# Mutating a helical minibinder against a phage integrase domain

The target was a phage integrase SAM-like domain-containing protein from Clostridium luticellarii: MVKKGRKTGYSIGIVKKEKLLFKGLCVIYFKKCEANGISEYTIRGYKNVLKYFLKFEKNDELYCKEININMFEDFKLYLKHERKVKDITVNSYIRKLTPMLTYGMQLGYIERFPYSYVKRQEVYKDIYTDKELLILLKRS

The starting design was a 76-residue, three-helix minibinder: DQEFFQALVQVYAEMEEIARQIPDKKVAKELRAAFDAFLDDVVDEIKRGELLSPEQIRKRFADFLRSFDESQRRRQ

The site centered on a target helix carrying Gly24, Val27, Ile28, Lys31, Lys32, Glu34 and Ala35. Around it lay Tyr103, Leu107, Tyr109 and a long loop including Tyr10, Ile12, Val15 and Leu21. Every structure and outcome here was computed, and none was measured. Each trial was compared with the reference, meaning the best design up to that point.

Trial 1. Our calculations indicated that E16I+I18F+R20F was about neutral toward complex formation. On the binder's first helix, Ile16 kept the contact Glu16 had made with target Leu21, Phe18 lost target Tyr10, and Phe20 stayed peripheral. The added hydrophobic surface found little to cover, and the starting design remained the reference.

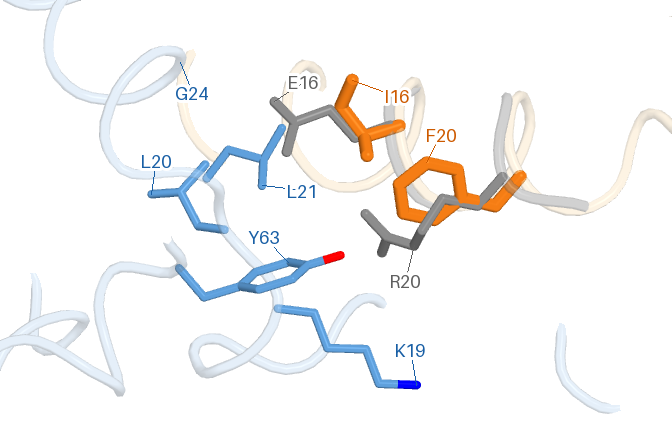
E16I and R20F near target Lys19, Leu21 and Tyr63, with old side chains gray, new ones orange and target residues blue. In every panel, a dashed line is a polar contact in that particular model; a bond that most other predictions lack is treated as absent in the text.

Trial 2. It would seem that Y12S left predicted affinity lower. Binder Tyr12, on the first helix, had lain across target Gly24, Val27 and Ile28, whereas serine reached only Ile28. Glycine leaves room on a helix surface, which the ring probably filled.

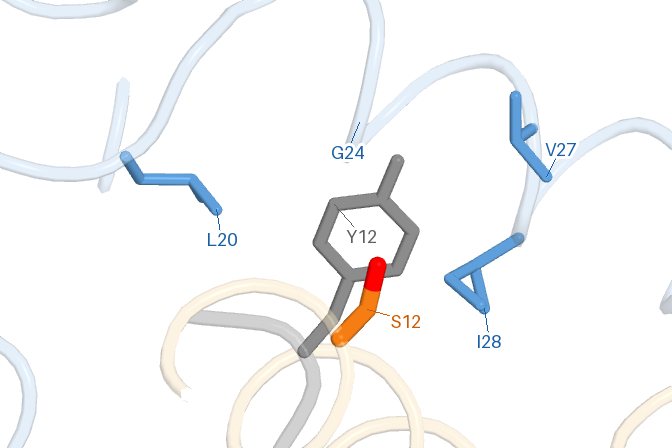
Y12S beside target Gly24, Val27 and Ile28.

Trial 3. A quick pass on L8F+I18Q+Q76H predicted much weaker binding. Binder Phe8 met target Ile28 as leucine had, Gln18 gave up target Tyr10, and the terminal His76 made no lasting contact. Position 18 had lost Tyr10 harmlessly in trial 1, so that change hardly explained the drop.

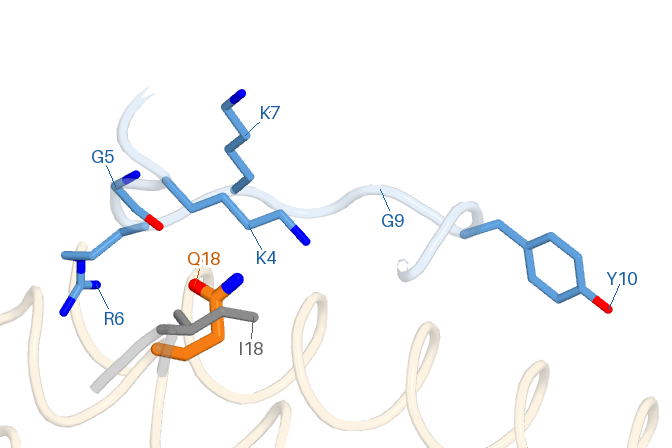
I18Q near target Arg6 and Tyr10.

Trial 4. Our calculations indicated that F5T+L39P+A62D strongly disfavored complex formation, and the binder could not be placed reliably. Its Phe5 had covered target Ile28, Lys31, Lys32 and Ala35, with Leu39 also against Ile28 and Ala62 at the fringe. Losing the ring or putting proline into the second helix could each have been costly.

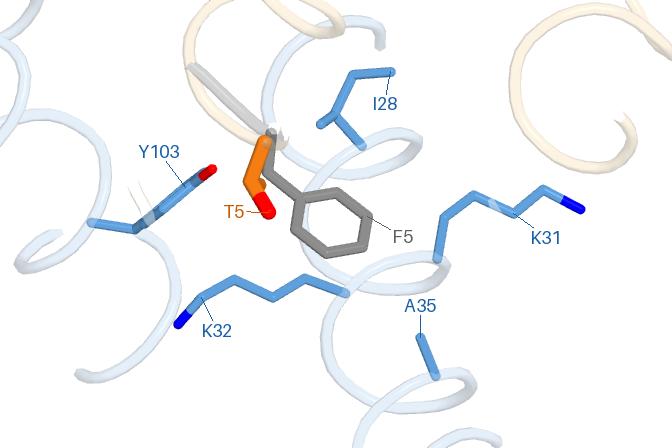
F5T with target Ile28, Lys31, Lys32 and Ala35.

Trial 5. It would seem that L8F+I18L+V43D left predicted affinity far lower, with no dependable binding geometry. Binder Val43, on the second helix, had rested against target Lys31. Aspartate there would put a negative charge near target Glu34, although the other two mutations might also have been responsible.

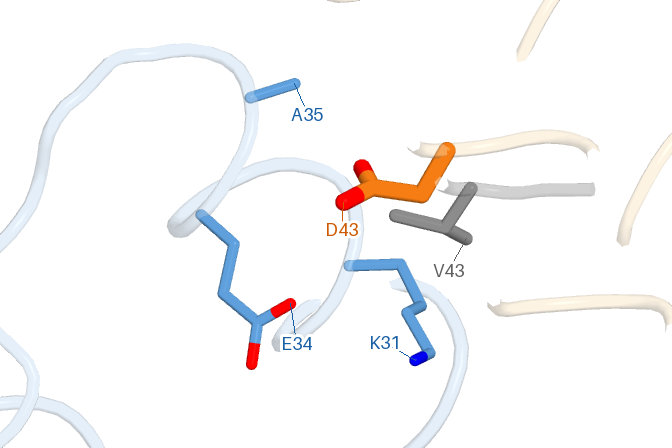
V43D near target Lys31, Glu34 and Ala35.

Trial 6. A quick pass on V9I predicted better binding, and it became the reference. Binder Val9, on the first helix, had touched target Ile28, Leu107 and Tyr109. In a shifted pose, isoleucine kept Ile28 and Tyr109 and exchanged Leu107 for Leu20 and Tyr103. The extra carbon probably filled this hydrophobic pocket better.

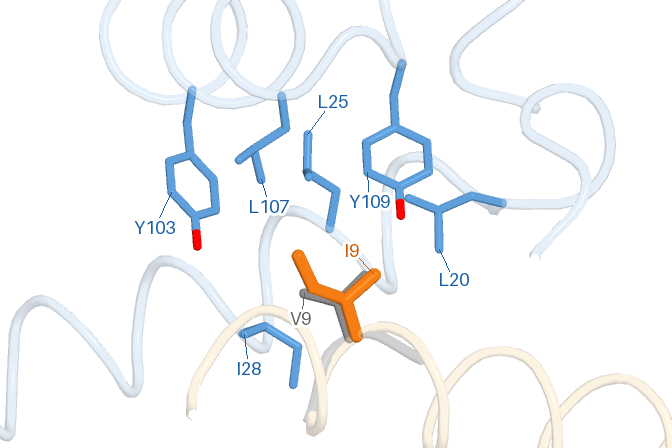
V9I among target Leu20, Ile28, Tyr103, Leu107 and Tyr109.

Trial 7. Our calculations indicated that Q6N+Q10R+V43L strongly disfavored complex formation. The binder moved, and its shorter Asn6 no longer reached target Leu107. Arg10 only grazed the target, while Leu43 retained target Lys31. The lost reach at position 6 was one plausible cause.

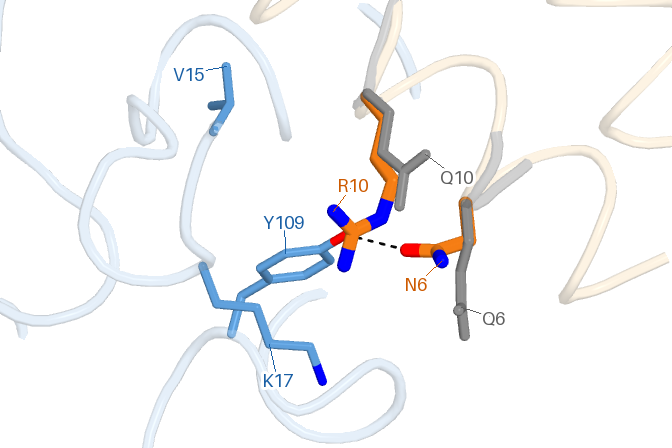
Q6N and Q10R near target Val15, Lys17 and Tyr109.

Trial 8. It would seem that F5I+Q6R+L39S left predicted affinity far lower, and no convincing complex emerged. Binder Phe5 and Leu39 had both leaned on target Ile28 and Lys31, and Gln6 on Leu107. Shrinking the first two probably stripped away much of the hydrophobic cover for the target helix.

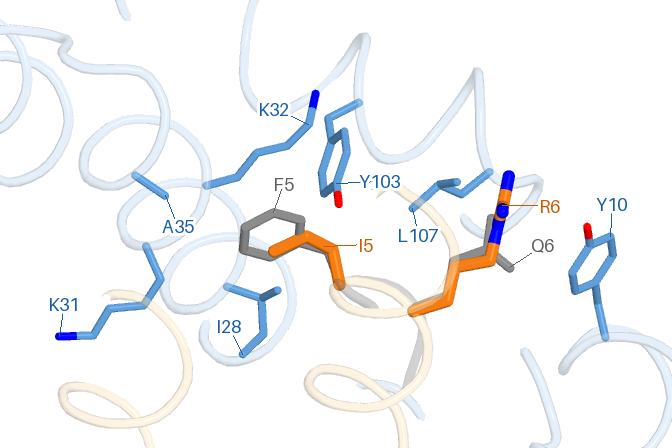
F5I and Q6R with target Ile28, Lys31, Lys32 and Leu107.

Trial 9. A quick pass on L8F+Q10M+E16I+I46V predicted a large loss of binding. Binder Phe8 kept target Ile28 and Met10 settled against Val15, while Ile16 loosened from Leu21 and Val46 left Ala35. These modest changes did not explain the result. All the variants containing L8F had fared badly, but none tested it alone.

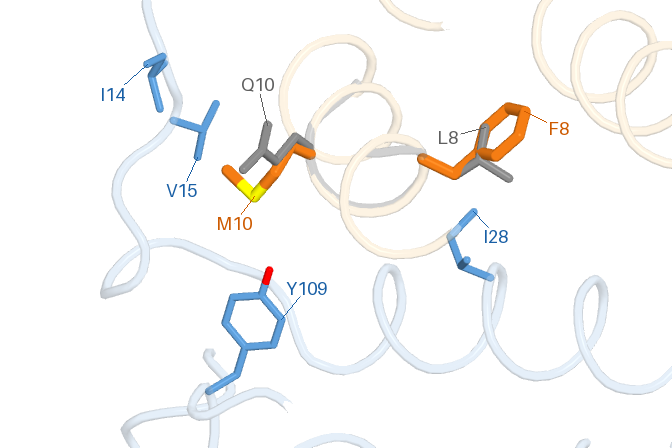
L8F and Q10M beside target Ile14, Val15 and Ile28.

Trial 10. Our calculations indicated that F5Y+E14Q+E45L+D69E favored complex formation, so all were carried into the new reference. Binder Tyr5 kept target Ile28 and Lys32 but lost Lys31, and Leu45 stayed off the interface. Positions 14 and 69, unengaged in the previous reference, now reached the long loop. Gln14 touched target Ile12 and hydrogen-bonded to the Gly13 backbone, while Glu69, on the third helix, met Thr8 and Tyr10 and bonded to the Gly9 backbone.

Binder Gln10 also gained a hydrogen bond to the backbone of target Val15. Loops often leave backbone groups free for polar partners, which may explain the gain, though no mutation was isolated.

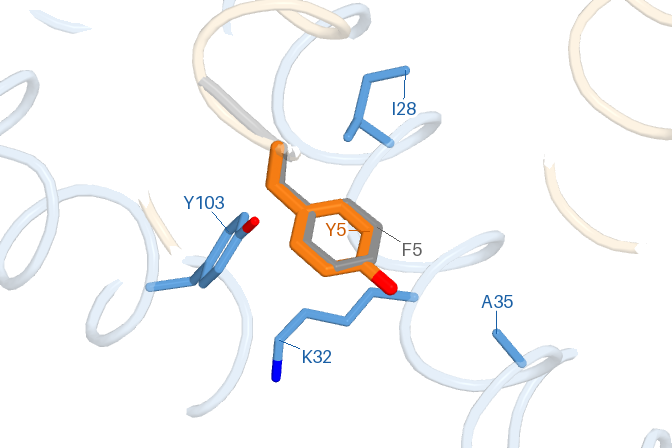
F5Y beside target Ile28, Lys32 and Ala35.

Trial 11. It would seem that Y5H+Q10L+L65F left predicted affinity far lower. Binder His5 left target Ile28 for Leu107 and a hydrogen bond with Tyr103. Leu10 could not keep glutamine's bond to the Val15 backbone, and Phe65 lost leucine's contacts with Thr8 and Ile12. Binder Gln14 lost its backbone bond too, suggesting a looser hold on the loop.

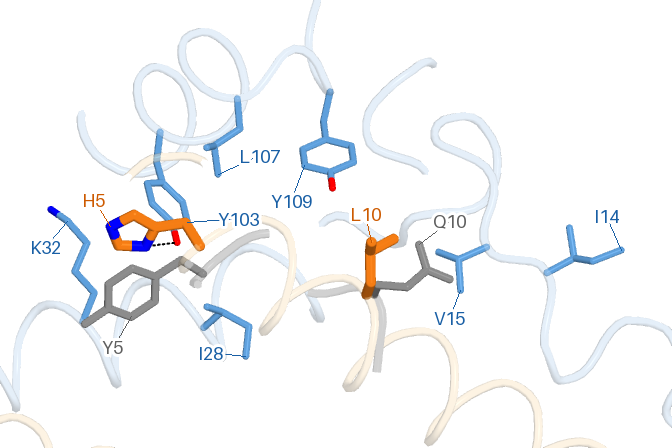
Y5H and Q10L near target Val15, Ile28, Tyr103 and Leu107.

Trial 12. A quick pass on K47M predicted weaker binding. Binder Lys47, on the second helix, had formed a salt bridge with target Glu34 and touched Ala35. Methionine, similar in length but uncharged, merely brushed Ala35, suggesting that the charge mattered.

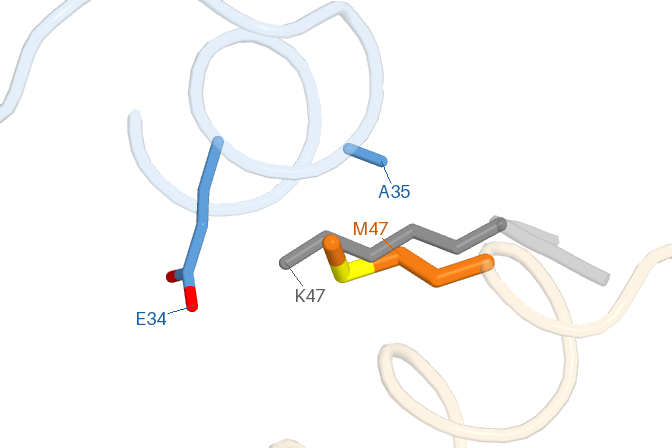
K47M beside target Glu34 and Ala35.

Trial 13. Our calculations indicated that I9F+Q14R+F68Y disfavored complex formation. Binder Phe9 touched more of the pocket, adding target Leu25, Tyr103 and Leu107, and Tyr68 sat clear of the target. However, the pose shifted, and both Arg14 and Gln10 lacked the earlier bonds to the loop backbone. The larger ring may have displaced its neighbors.

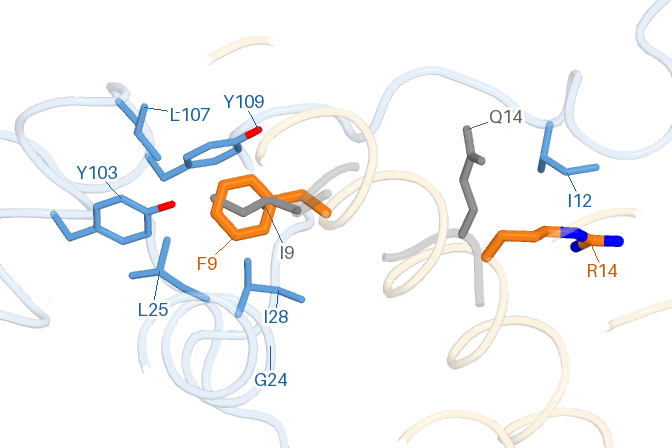
I9F and Q14R with target Ile12, Leu25, Ile28 and Tyr109.

Trial 14. It would seem that I9V+V43E+E69S left predicted affinity far lower. Binder Val9 undid the mutation from trial 6, and the pose changed. Glu43 formed a salt bridge with target Lys31 but sat close to the like-charged Glu34. The short Ser69 lost target Thr8, Gly9 and Tyr10. Any of these could have contributed.

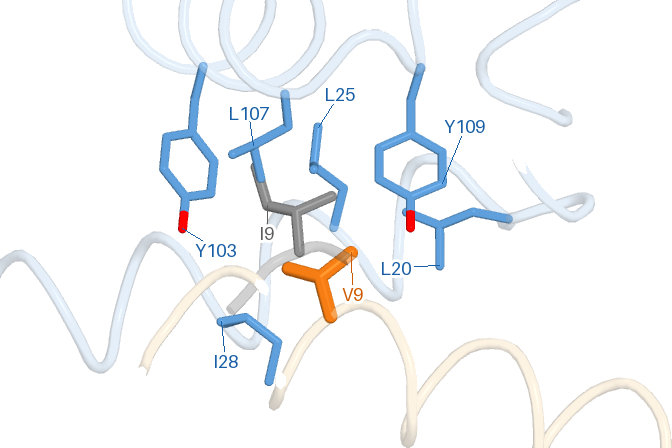
I9V among target Leu20, Leu25, Ile28, Leu107 and Tyr109.

Trial 15. A quick pass on S67A predicted essentially unchanged binding. Neither side chain at this position on the binder's third helix engaged the target, and the reference kept its serine.

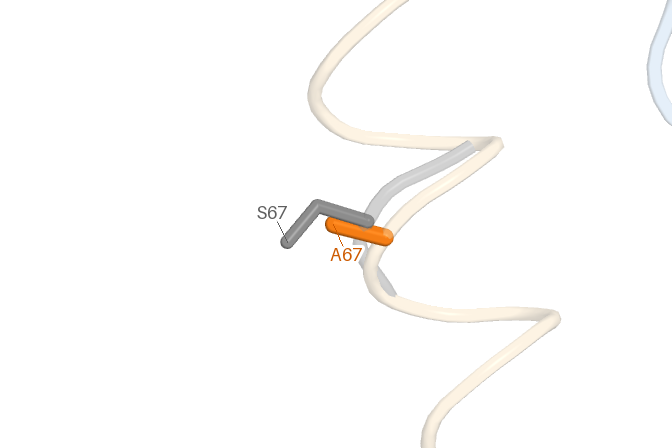
S67A, with no target residue close enough to draw.

Trial 16. Our calculations indicated that Y12R strongly disfavored complex formation, leaving the binder's placement uncertain. Arginine brought a charge to the nonpolar patch of target Gly24, Val27 and Ile28. Together with the serine result, this suggested that the patch preferred a broad, uncharged side chain.

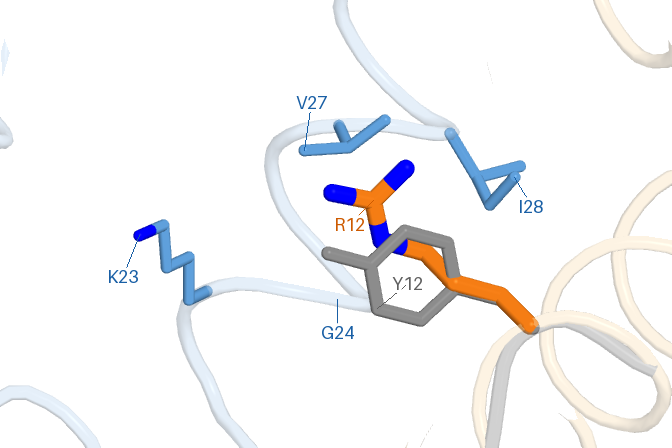
Y12R with target Lys23, Gly24, Val27 and Ile28.

Trial 17. It would seem that Q6E+R20K+I22L left predicted affinity higher, and this variant became the reference. Binder Glu6 kept target Leu107 and added a hydrogen bond to Tyr109, whose hydroxyl suits a carboxylate. Lys20 preserved arginine's salt bridge with target Glu61 and also nestled against it, while Leu22, in a binder loop, drew back from Tyr10. The new bond was a plausible contributor, but it was not tested separately.

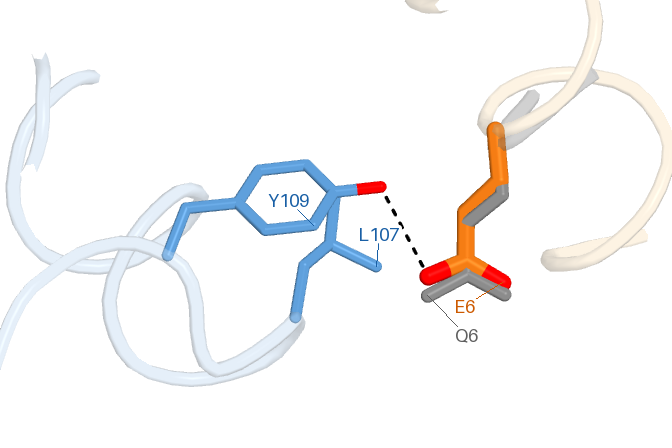
Q6E beside target Leu107 and Tyr109.

That variant was the best overall, with a confidently modelled interface and far better predicted binding than the start. It carried F5Y+Q6E+V9I+E14Q+R20K+I22L+E45L+D69E.

The final sequence was: DQEFYEALIQVYAQMEEIAKQLPDKKVAKELRAAFDAFLDDVVDLIKRGELLSPEQIRKRFADFLRSFEESQRRRQ

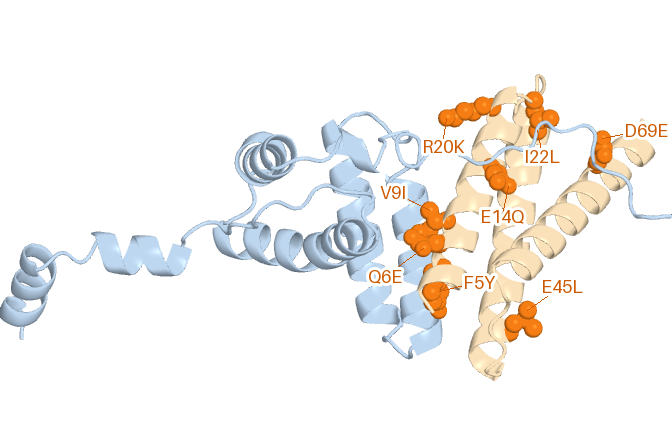
The final complex, with the target pale blue, the binder pale orange and side chains that differ from the start as orange spheres.

The predictions favored a hydrophobic center around target Ile28. Single mutations supported isoleucine over valine at binder position 9, tyrosine at 12 over target Gly24 and Val27, and lysine at 47 opposite target Glu34. Grouped mutations pointed, less firmly, to an aromatic ring at binder position 5, leucines at 8 and 39, and valine at 43.

Around that center, the favored design used polar side chains long enough to reach their partners. Binder Gln10, Gln14 and Glu69 bonded to the target's loop backbone, with Leu65 resting against the same loop, while Glu6 met target Tyr109 and Lys20 met target Glu61.

The predictions argued against serine or arginine at binder position 12 and against removing the charge at 47. More tentatively, they disfavored phenylalanine at 8 or 9, an acid at 43, proline or serine at 39, and mutations that gave up the hydrogen bonds to the loop.